# Mutating a minibinder against a Y3-like domain

The target was the glycan binding protein Y3-like domain-containing protein from Exidia glandulosa HHB12029, possibly just one domain of it.

Target sequence: MRVLLISCVITLGLFVRGTRAGCFGGNGQVLDCSAHIDPFCTTQTTAFAAGDTLHACYGQEGHRCDLMTQNLGTANTSKFNDCVTAMNLMQIQCNGMGGTFQVGNFLYTYDPNSPTCALLD

Starting minibinder: QNYPPEVKIRKEGDKLIVIIIYKEDGELNEVEFTFKADKNSFEKFIKKLPPGLKLTKEQVEEILKFIQ

Predicted structure:
């Protein structure tokens, strides 16, 4: 008996590609930081020079939410809608691990963490 | 009931790193700004402060010491 027709499901083995949010590895903090997204993104109404950063740590129930914006390009403003969209994408896609996502020249970070904001002690 | 904000300042090359530690609704928060140490960047920094957060005159003067 010869098997002349082998119906193989060809899987590339690398079906999932990291082409959206750049999620952090390791053990994430299961914490919903979404309440801080709008307040954080609202603070970015004036221009960032090249390389300028804004990093907020929000204490939350003994843990923390680290949100960050960095301008990787020439002087520009961080648009509210870009910031909010990037943060929500990371919240949805990164399963509590946090991550980074770039829109234009702006790099956004959404990072649930522990313990609470360390510099506050 | 907010505690007064605390400000920490460090210069790295031509950039300032300004850390503001404050309390909001019983939680401790921190904001870190990294910006070029010049007048224009300082003016943009002030407008990025969290709503209702005010630095004292002394705290502003400490930051201005690093600006040429």
């Amino acid at each position: 008996m010869r098997v002349l027709l082998i119906s193989c499901v060809i899987t590339l083995g690398l079906f999932v590609r990291g082409t959206r949010a750049g999620c952090f590895g390791g053990n994430g903090q299961v914490l919903d930081c979404s309440a801080h997204i709008d307040p954080f993104c609202t603070t970015q109404t004036t221009a960032f020079a090249a390389g300028d950063t804004l990093h907020a740590c929000y204490g939350q129930e003994g843990h923390r939410c680290d949100l960050m914006t960095q301008n990787l390009g020439t002087a520009n403003t961080s648009k509210f809608n870009d910031c909010v969209t990037a943060m929500n994408l990371m919240q949805i896609q990164c399963n509590g691990m946090g991550g980074t996502f770039q829109v234009g020249n702006f790099l956004y970070t959404y990072d649930p963490n522990s313990p609470t904001c360390a510099l506050l002690d | 009931q907010n505690y007064p904000p605390e400000v920490k300042i460090r210069k790295e090359g031509d950039k300032l790193i300004v850390i503001i530690i404050y309390k909001e609704d019983g939680e401790l928060n921190e904001v870190e700004f990294t910006f070029k140490a010049d007048k224009n960047s300082f003016e943009k920094f002030i407008k990025k402060l969290p709503p209702g957060l005010k630095l004292t005159k002394e705290q502003v003067e400490e930051i201005l010491k690093f600006i040429q």

Every structure and binding outcome described here came from computation, not experiment.

## The binder's strands

Round 1 tested Tyr22Phe, and my read was a probable large loss in predicted affinity against the starting design, the first incumbent. Tyr22, on the binder's second strand, had only grazed the target's Tyr58, yet without its hydroxyl the complex could not be modelled confidently. So faint a contact did not explain the result, though the hydroxyl may have supported the binder's own fold.

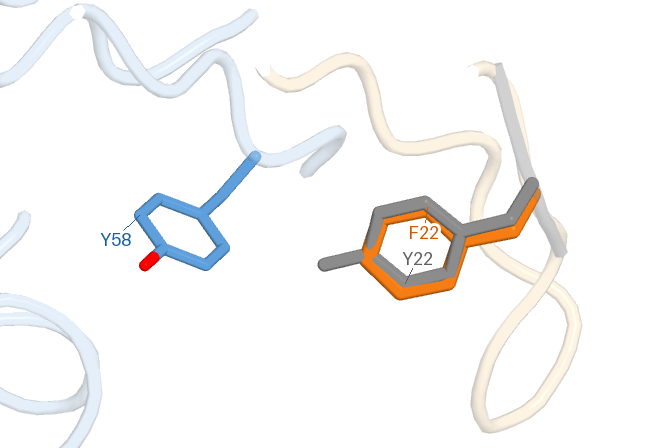
Tyr22Phe beside the target's Tyr58, with the old side chain in gray, the new one in orange and target residues in blue. In every panel, a dashed line is a polar contact in that particular model; the discussion ignores those that don't recur across predictions.

In round 2, the predicted binding outcome for Phe35Tyr, compared with the incumbent, was a large loss. Phe35, on the binder's third strand, had brushed the target's Asp52, and the tyrosine variant found no reliable binding position. If this ring faced a nonpolar pocket within the binder, an added hydroxyl could have been hard to accommodate.

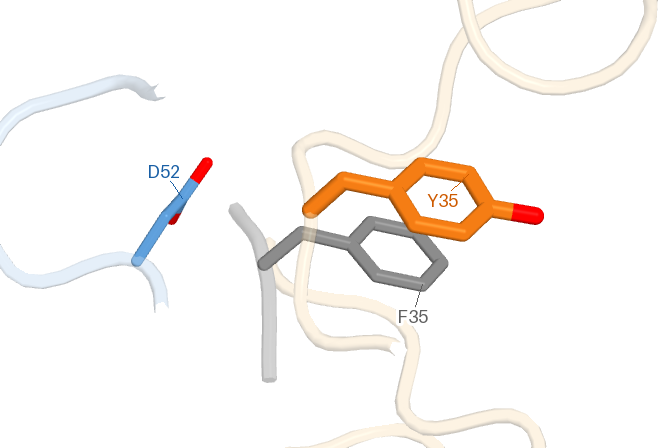
Phe35Tyr near the target's Asp52.

Round 3 brought Glu32Ile, whose modelled grip on the target was much tighter than before. Glu32, also on the third strand, had been hydrogen bonded backbone to backbone with the target's His55. Isoleucine kept that pairing and added side-chain packing against the histidine. Its branched shape suits a strand, and it also removed a negative charge beside the binder's Glu30, so either effect may have helped alongside the packing. This variant became the incumbent.

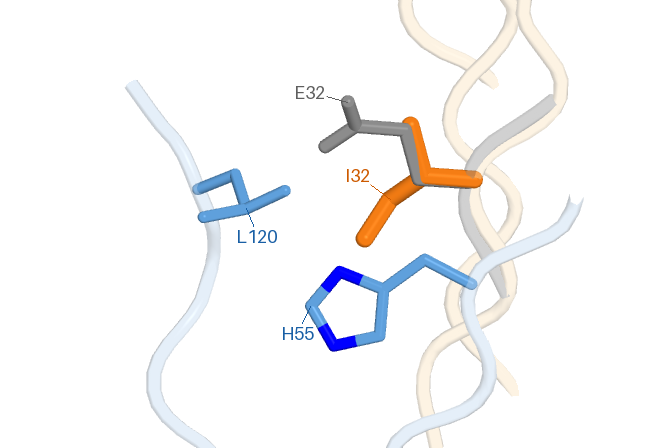
Glu32Ile with the target's His55 and Leu120.

For the Lys8Pro variant in round 4, predicted affinity declined steeply. Lys8, on the binder's first strand, had made no consistent target contact, but with proline there the placement of the binder became uncertain. Proline lacks a backbone amide hydrogen and restricts the chain's angles, so it plausibly distorted the binder's sheet.

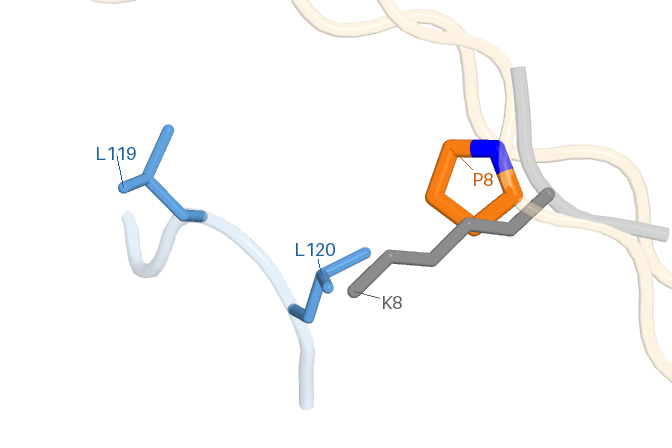
Lys8Pro with the target's Leu119 and Leu120.

Round 5 took Leu28Glu to a predicted loss in affinity. Leu28, early in the third strand, had paired its backbone with the target's Gly59. Glutamate lost that pairing and only skimmed the target's Gly59 and Cys117, while the binder's Glu30 picked up packing on Cys117. A charged side chain probably suited this largely nonpolar corner poorly, letting the end of the strand slip.

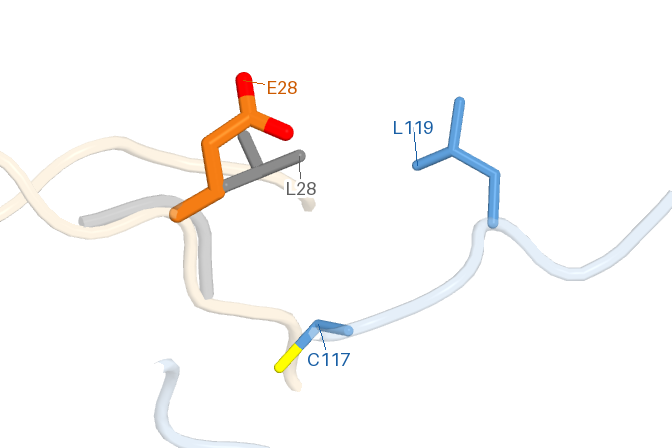
Leu28Glu near the target's Cys117 and Leu119.

## The helix and the neighbouring sheet

I read round 6's Lys48Arg as a probable large drop in computed affinity. Lys48, on the binder's first helix, had packed against the target's Thr43 and Phe48 and made hydrogen bonds to Thr46 and to the backbone of Thr46 and Ala47. Arginine preserved the charge, yet gave no trustworthy model of the complex. The target's loop seemed to suit lysine's slim chain and compact amino group better than a broad guanidinium group.

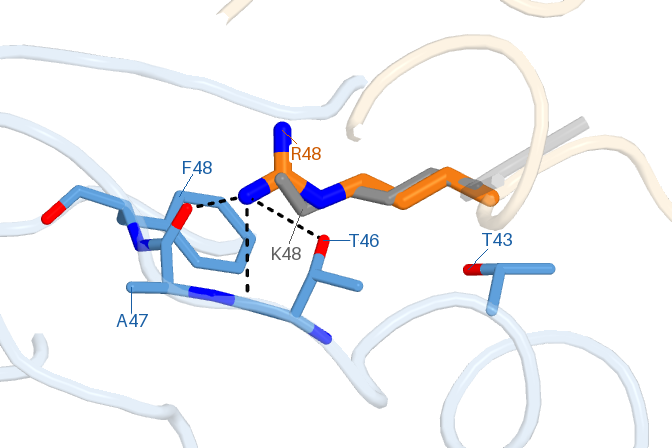
Lys48Arg among the target's Thr43, Thr46, Ala47 and Phe48.

Measured against the incumbent's prediction, Phe33Val in round 7 was a heavy loss. The binder's Phe33 had rested on the target's Leu54, whereas valine scarcely reached Thr53 and Leu54. Elsewhere, the binder's Lys36 lost its backbone hydrogen bond to Asp52 and its Lys48 came away from Thr43, although Glu30 gained packing on the target's Cys117 and Ala118. Removing the large ring probably left a gap and shifted the binder along its binding surface.

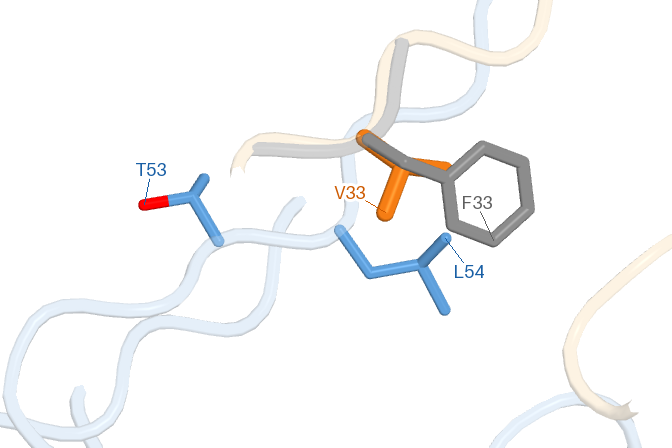
Phe33Val opposite the target's Thr53 and Leu54.

In round 8, the Phe35Val variant's predicted grip was far looser than the incumbent's. The light touch of Phe35 on the target's Asp52 gave way to a complex that could not be placed with confidence. With both tyrosine and valine faring badly, the position appeared to need a large, wholly nonpolar ring, perhaps for the binder's internal packing.

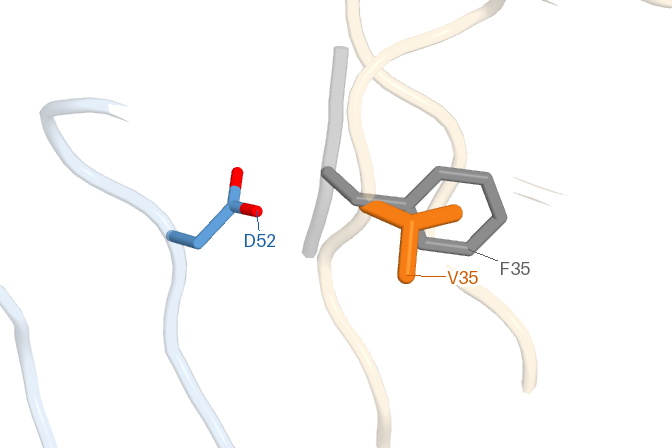
Phe35Val near the target's Asp52.

With Pro50Ser in round 9, computed affinity fell sharply. Pro50, in a binder loop just after the first helix, had made only glancing contact with the target's Thr43, and the serine variant had no dependable docked arrangement. The contact offered little explanation, but proline's rigidity may have held the end of the helix, and so Lys48, in place.

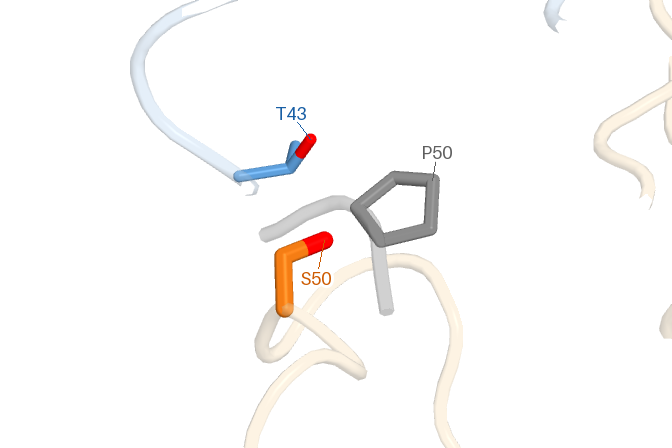
Pro50Ser near the target's Thr43, with the variant laid onto the earlier design's pose.

Round 10 combined Arg10Met and Asn29Val, leading to a large predicted loss in affinity. Neither residue at binder position 10, on the first strand, touched the target consistently. Asn29 had packed on the target's Tyr58 and hydrogen bonded to the backbone of Gly59; valine kept only the packing. The binder's Leu28 gained contact with Cys117, while its Lys36 lost the backbone bond to Asp52. Losing asparagine's polar link was a plausible cause, but the mutations were not tested separately.

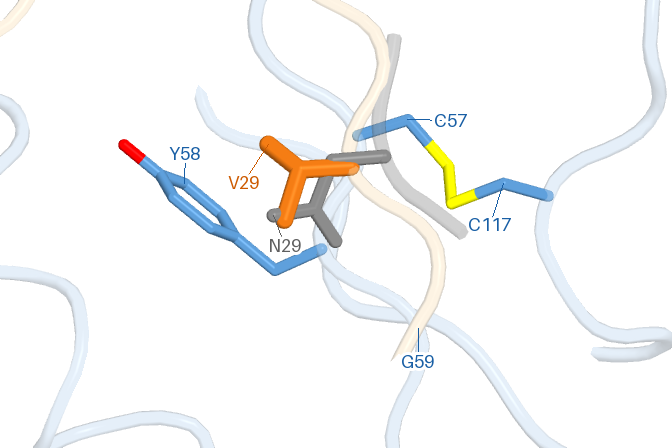
Asn29Val with the target's Cys57, Tyr58, Gly59 and Cys117.

## Along the paired strands and the target's loop

My reading of Glu30Ala, in round 11, was a probable gain in predicted affinity. Like Glu30 before it, the binder's Ala30 paired its backbone with the target's Cys57, and farther away the binder's Lys48 gained packing on Thr46. Alanine made no new contact itself, so the benefit may have come from removing a long, charged side chain near the target's nonpolar C-terminal helix. The new incumbent carried Glu32Ile and Glu30Ala.

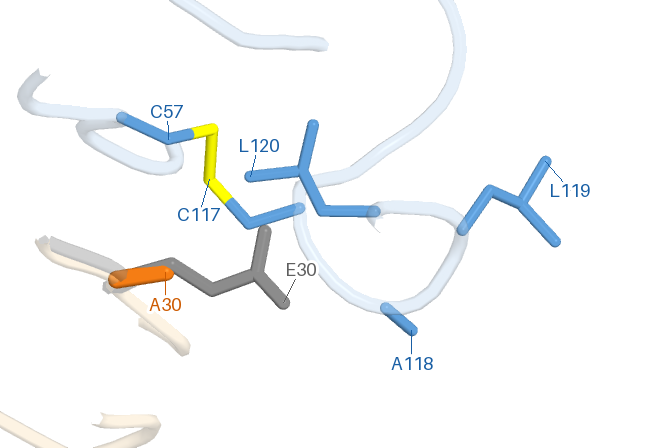
Glu30Ala with the target's Cys57, Cys117, Ala118, Leu119 and Leu120.

The predicted outcome of round 12, Ile32Glu with Lys44Ser, was a wash, and the incumbent stayed. Glutamate retained the backbone pairing with the target's His55 but gave up the packing. On the binder's helix, Ser44 kept the backbone hydrogen bond to Thr46 without lysine's packing on Thr46 and Ala47. The binder's Leu28 and Lys48 lost packing on Ala118 and Thr46, respectively, while its Lys8 met Asp121, Ile21 met Leu119 and Thr34 hydrogen bonded to Thr53.

This complicated the lesson of round 3. The new contacts or Ser44 may have compensated, or glutamate at position 32 may have cost less once the neighbouring Glu30 was gone.

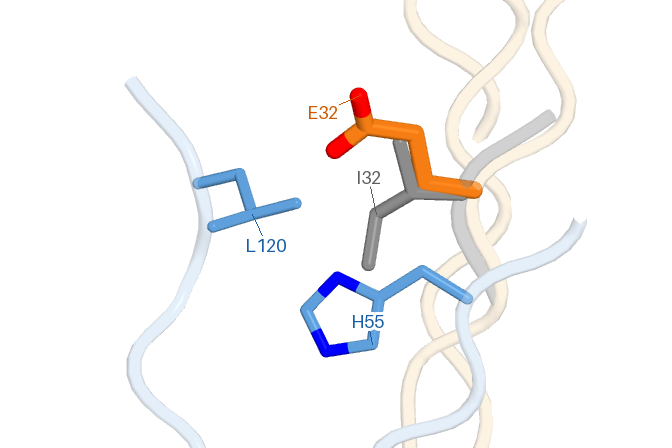
Ile32Glu with the target's His55 and Leu120.

Round 13 paired Arg10Lys with Lys48Tyr, and the modelled grip was looser than before. In this incumbent, the binder's Arg10 had formed a salt bridge with the target's Asp121, which lysine hardly touched. Tyr48 packed on the target's Thr43, Gln44, Phe48 and Leu54 and still hydrogen bonded to Thr46, but lost the packing on Thr46 and the bond to Ala47's backbone. The binder's Lys44 and Lys47 also lost their contacts with Thr46. The bulky ring may have displaced the helix from the loop, though the missing salt bridge could have contributed.

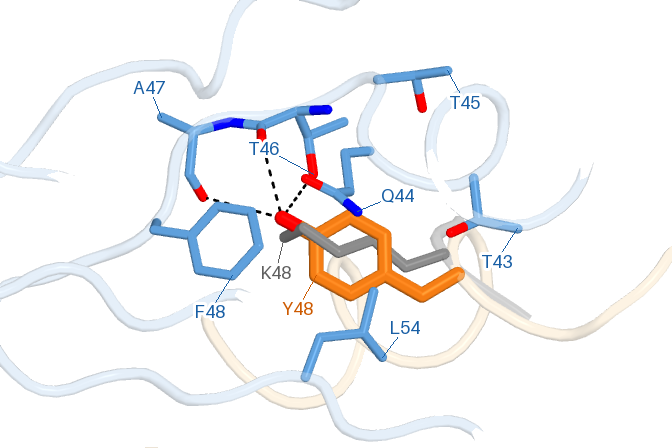
Lys48Tyr among the target's Thr43, Gln44, Thr46, Ala47, Phe48 and Leu54.

For round 14's Val31Met and Lys36Ser variant, predicted affinity improved. The binder's Val31 had only skimmed the target's His55 and Ala56, whereas the longer, flexible methionine packed against Thr43 and Leu54. Ser36 gave up lysine's backbone hydrogen bond to Asp52 and lay lightly against Ala49 and Asp52, and the binder's Lys48 lost its packing on Thr46. Methionine filling space between the target's helix and strand was the likelier explanation, although neither mutation was tested alone. Both joined the incumbent.

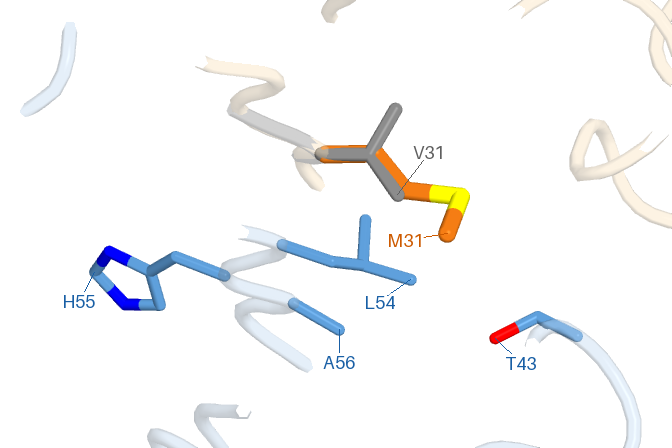
Val31Met with the target's Thr43, Leu54, His55 and Ala56.

## The rim and the binder's loops

Round 15 introduced Tyr3Asn and Lys15Arg, yielding parity in predicted affinity, so neither was kept. Binder position 3, in a loop, had no lasting target contact with either side chain. On the second strand, Arg15 preserved lysine's salt bridge with the target's Asp52 and moved its hydrogen bond from the backbone of Ala50 to that of Gly51. Unlike position 48, this site seemed to accept either positive side chain.

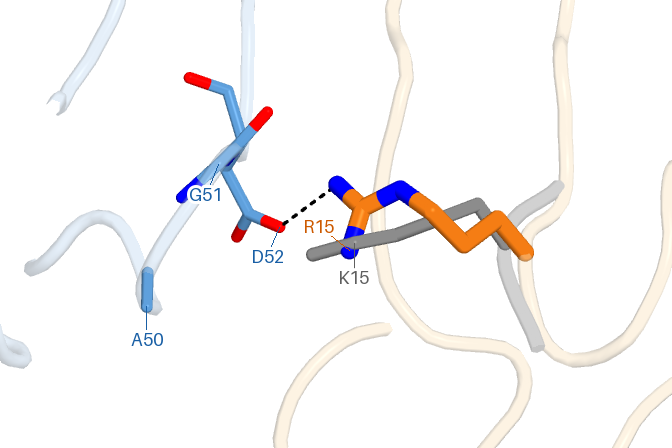
Lys15Arg with the target's Ala50, Gly51 and Asp52.

For Thr56Ser in round 16, my read was probably no real difference in predicted affinity, leaving the incumbent in place. This binder loop position had no regular contact with the target before or after. Serine retained threonine's hydroxyl and dropped only a methyl group, so little was likely to be disturbed.

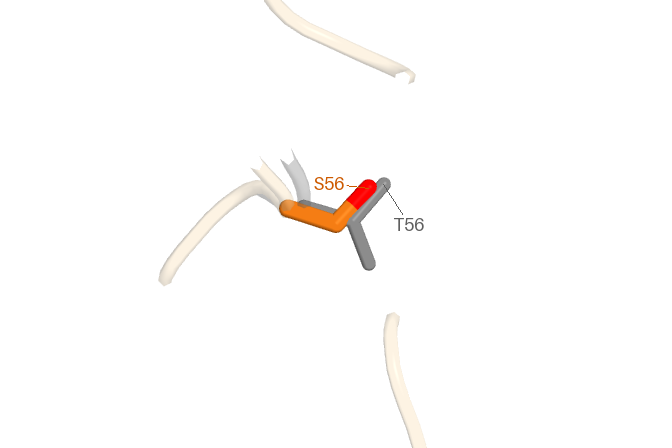
Thr56Ser, with no target residue close enough to be drawn.

In round 17, Glu27Ser with Ser36Gly came out level with the incumbent in computed binding. The binder's Ser27 kept glutamate's packing on the target's Gly59 and added a hydrogen bond to its backbone. Gly36 lost serine's faint contact with Ala49 and still brushed Asp52. A hydrogen bond at the edge of an interface may earn little because water competes for it, or the mutations may have offset each other. Neither was carried forward.

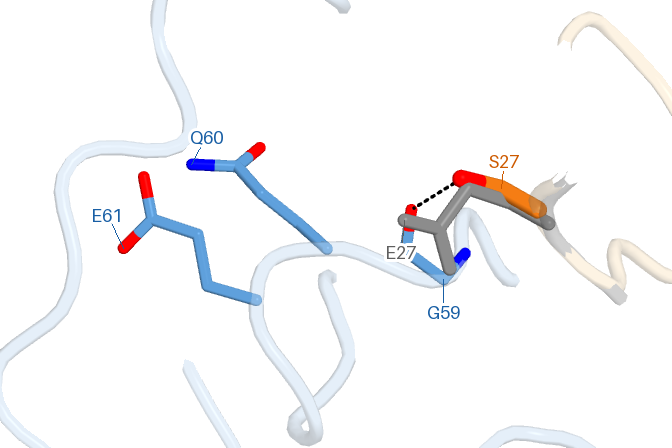
Glu27Ser with the target's Gly59, Gln60 and Glu61.

## What the target asks of a binder

The best design was the one from round 14, carrying Glu30Ala, Val31Met, Glu32Ile and Lys36Ser. It was predicted to bind far better than the starting design, and its interface was modelled with confidence.

Final sequence: QNYPPEVKIRKEGDKLIVIIIYKEDGELNAMIFTFSADKNSFEKFIKKLPPGLKLTKEQVEEILKFIQ

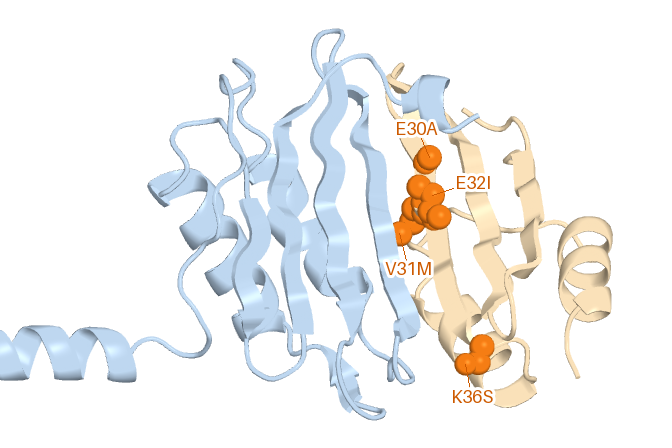
The final complex, with the target in pale blue, the binder in pale orange and side chains that differ from the start as orange spheres.

The predictions favored a binder strand paired along the target's strand, with the backbones of Leu28, Ala30, Ile32 and Thr34 bonded to the target's Gly59, Cys57, His55 and Thr53, respectively. Along it, they favored mostly nonpolar side chains: leucine at 28 against Ala118, a small residue at 30, and phenylalanine at 33 against Leu54. Methionine at 31 reached Thr43 and Leu54, though it shared its credit with Ser36. Isoleucine at 32 packed on His55, with an advantage that may depend on its neighbours. The polar Asn29, linked to Gly59's backbone, looked worth keeping.

Beside the strand, the models favored lysine specifically at binder position 48, reaching into the target's Thr46 to Phe48 loop with Lys44 and Lys47 alongside. At the rim, either lysine or arginine at 15 suited the target's Asp52, and the binder's Lys8 formed a salt bridge with Asp121 in the final model. Positions 3, 27, 36 and 56 appeared tolerant of the changes tried.

The predictions argued against glutamate at 28 or 30, a smaller side chain at 33, bulkier replacements for Lys48 and proline in the first strand. They also favored leaving the binder's Tyr22, Phe35 and Pro50 alone, since these residues made little contact with the target yet every replacement tried left the complex uncertain.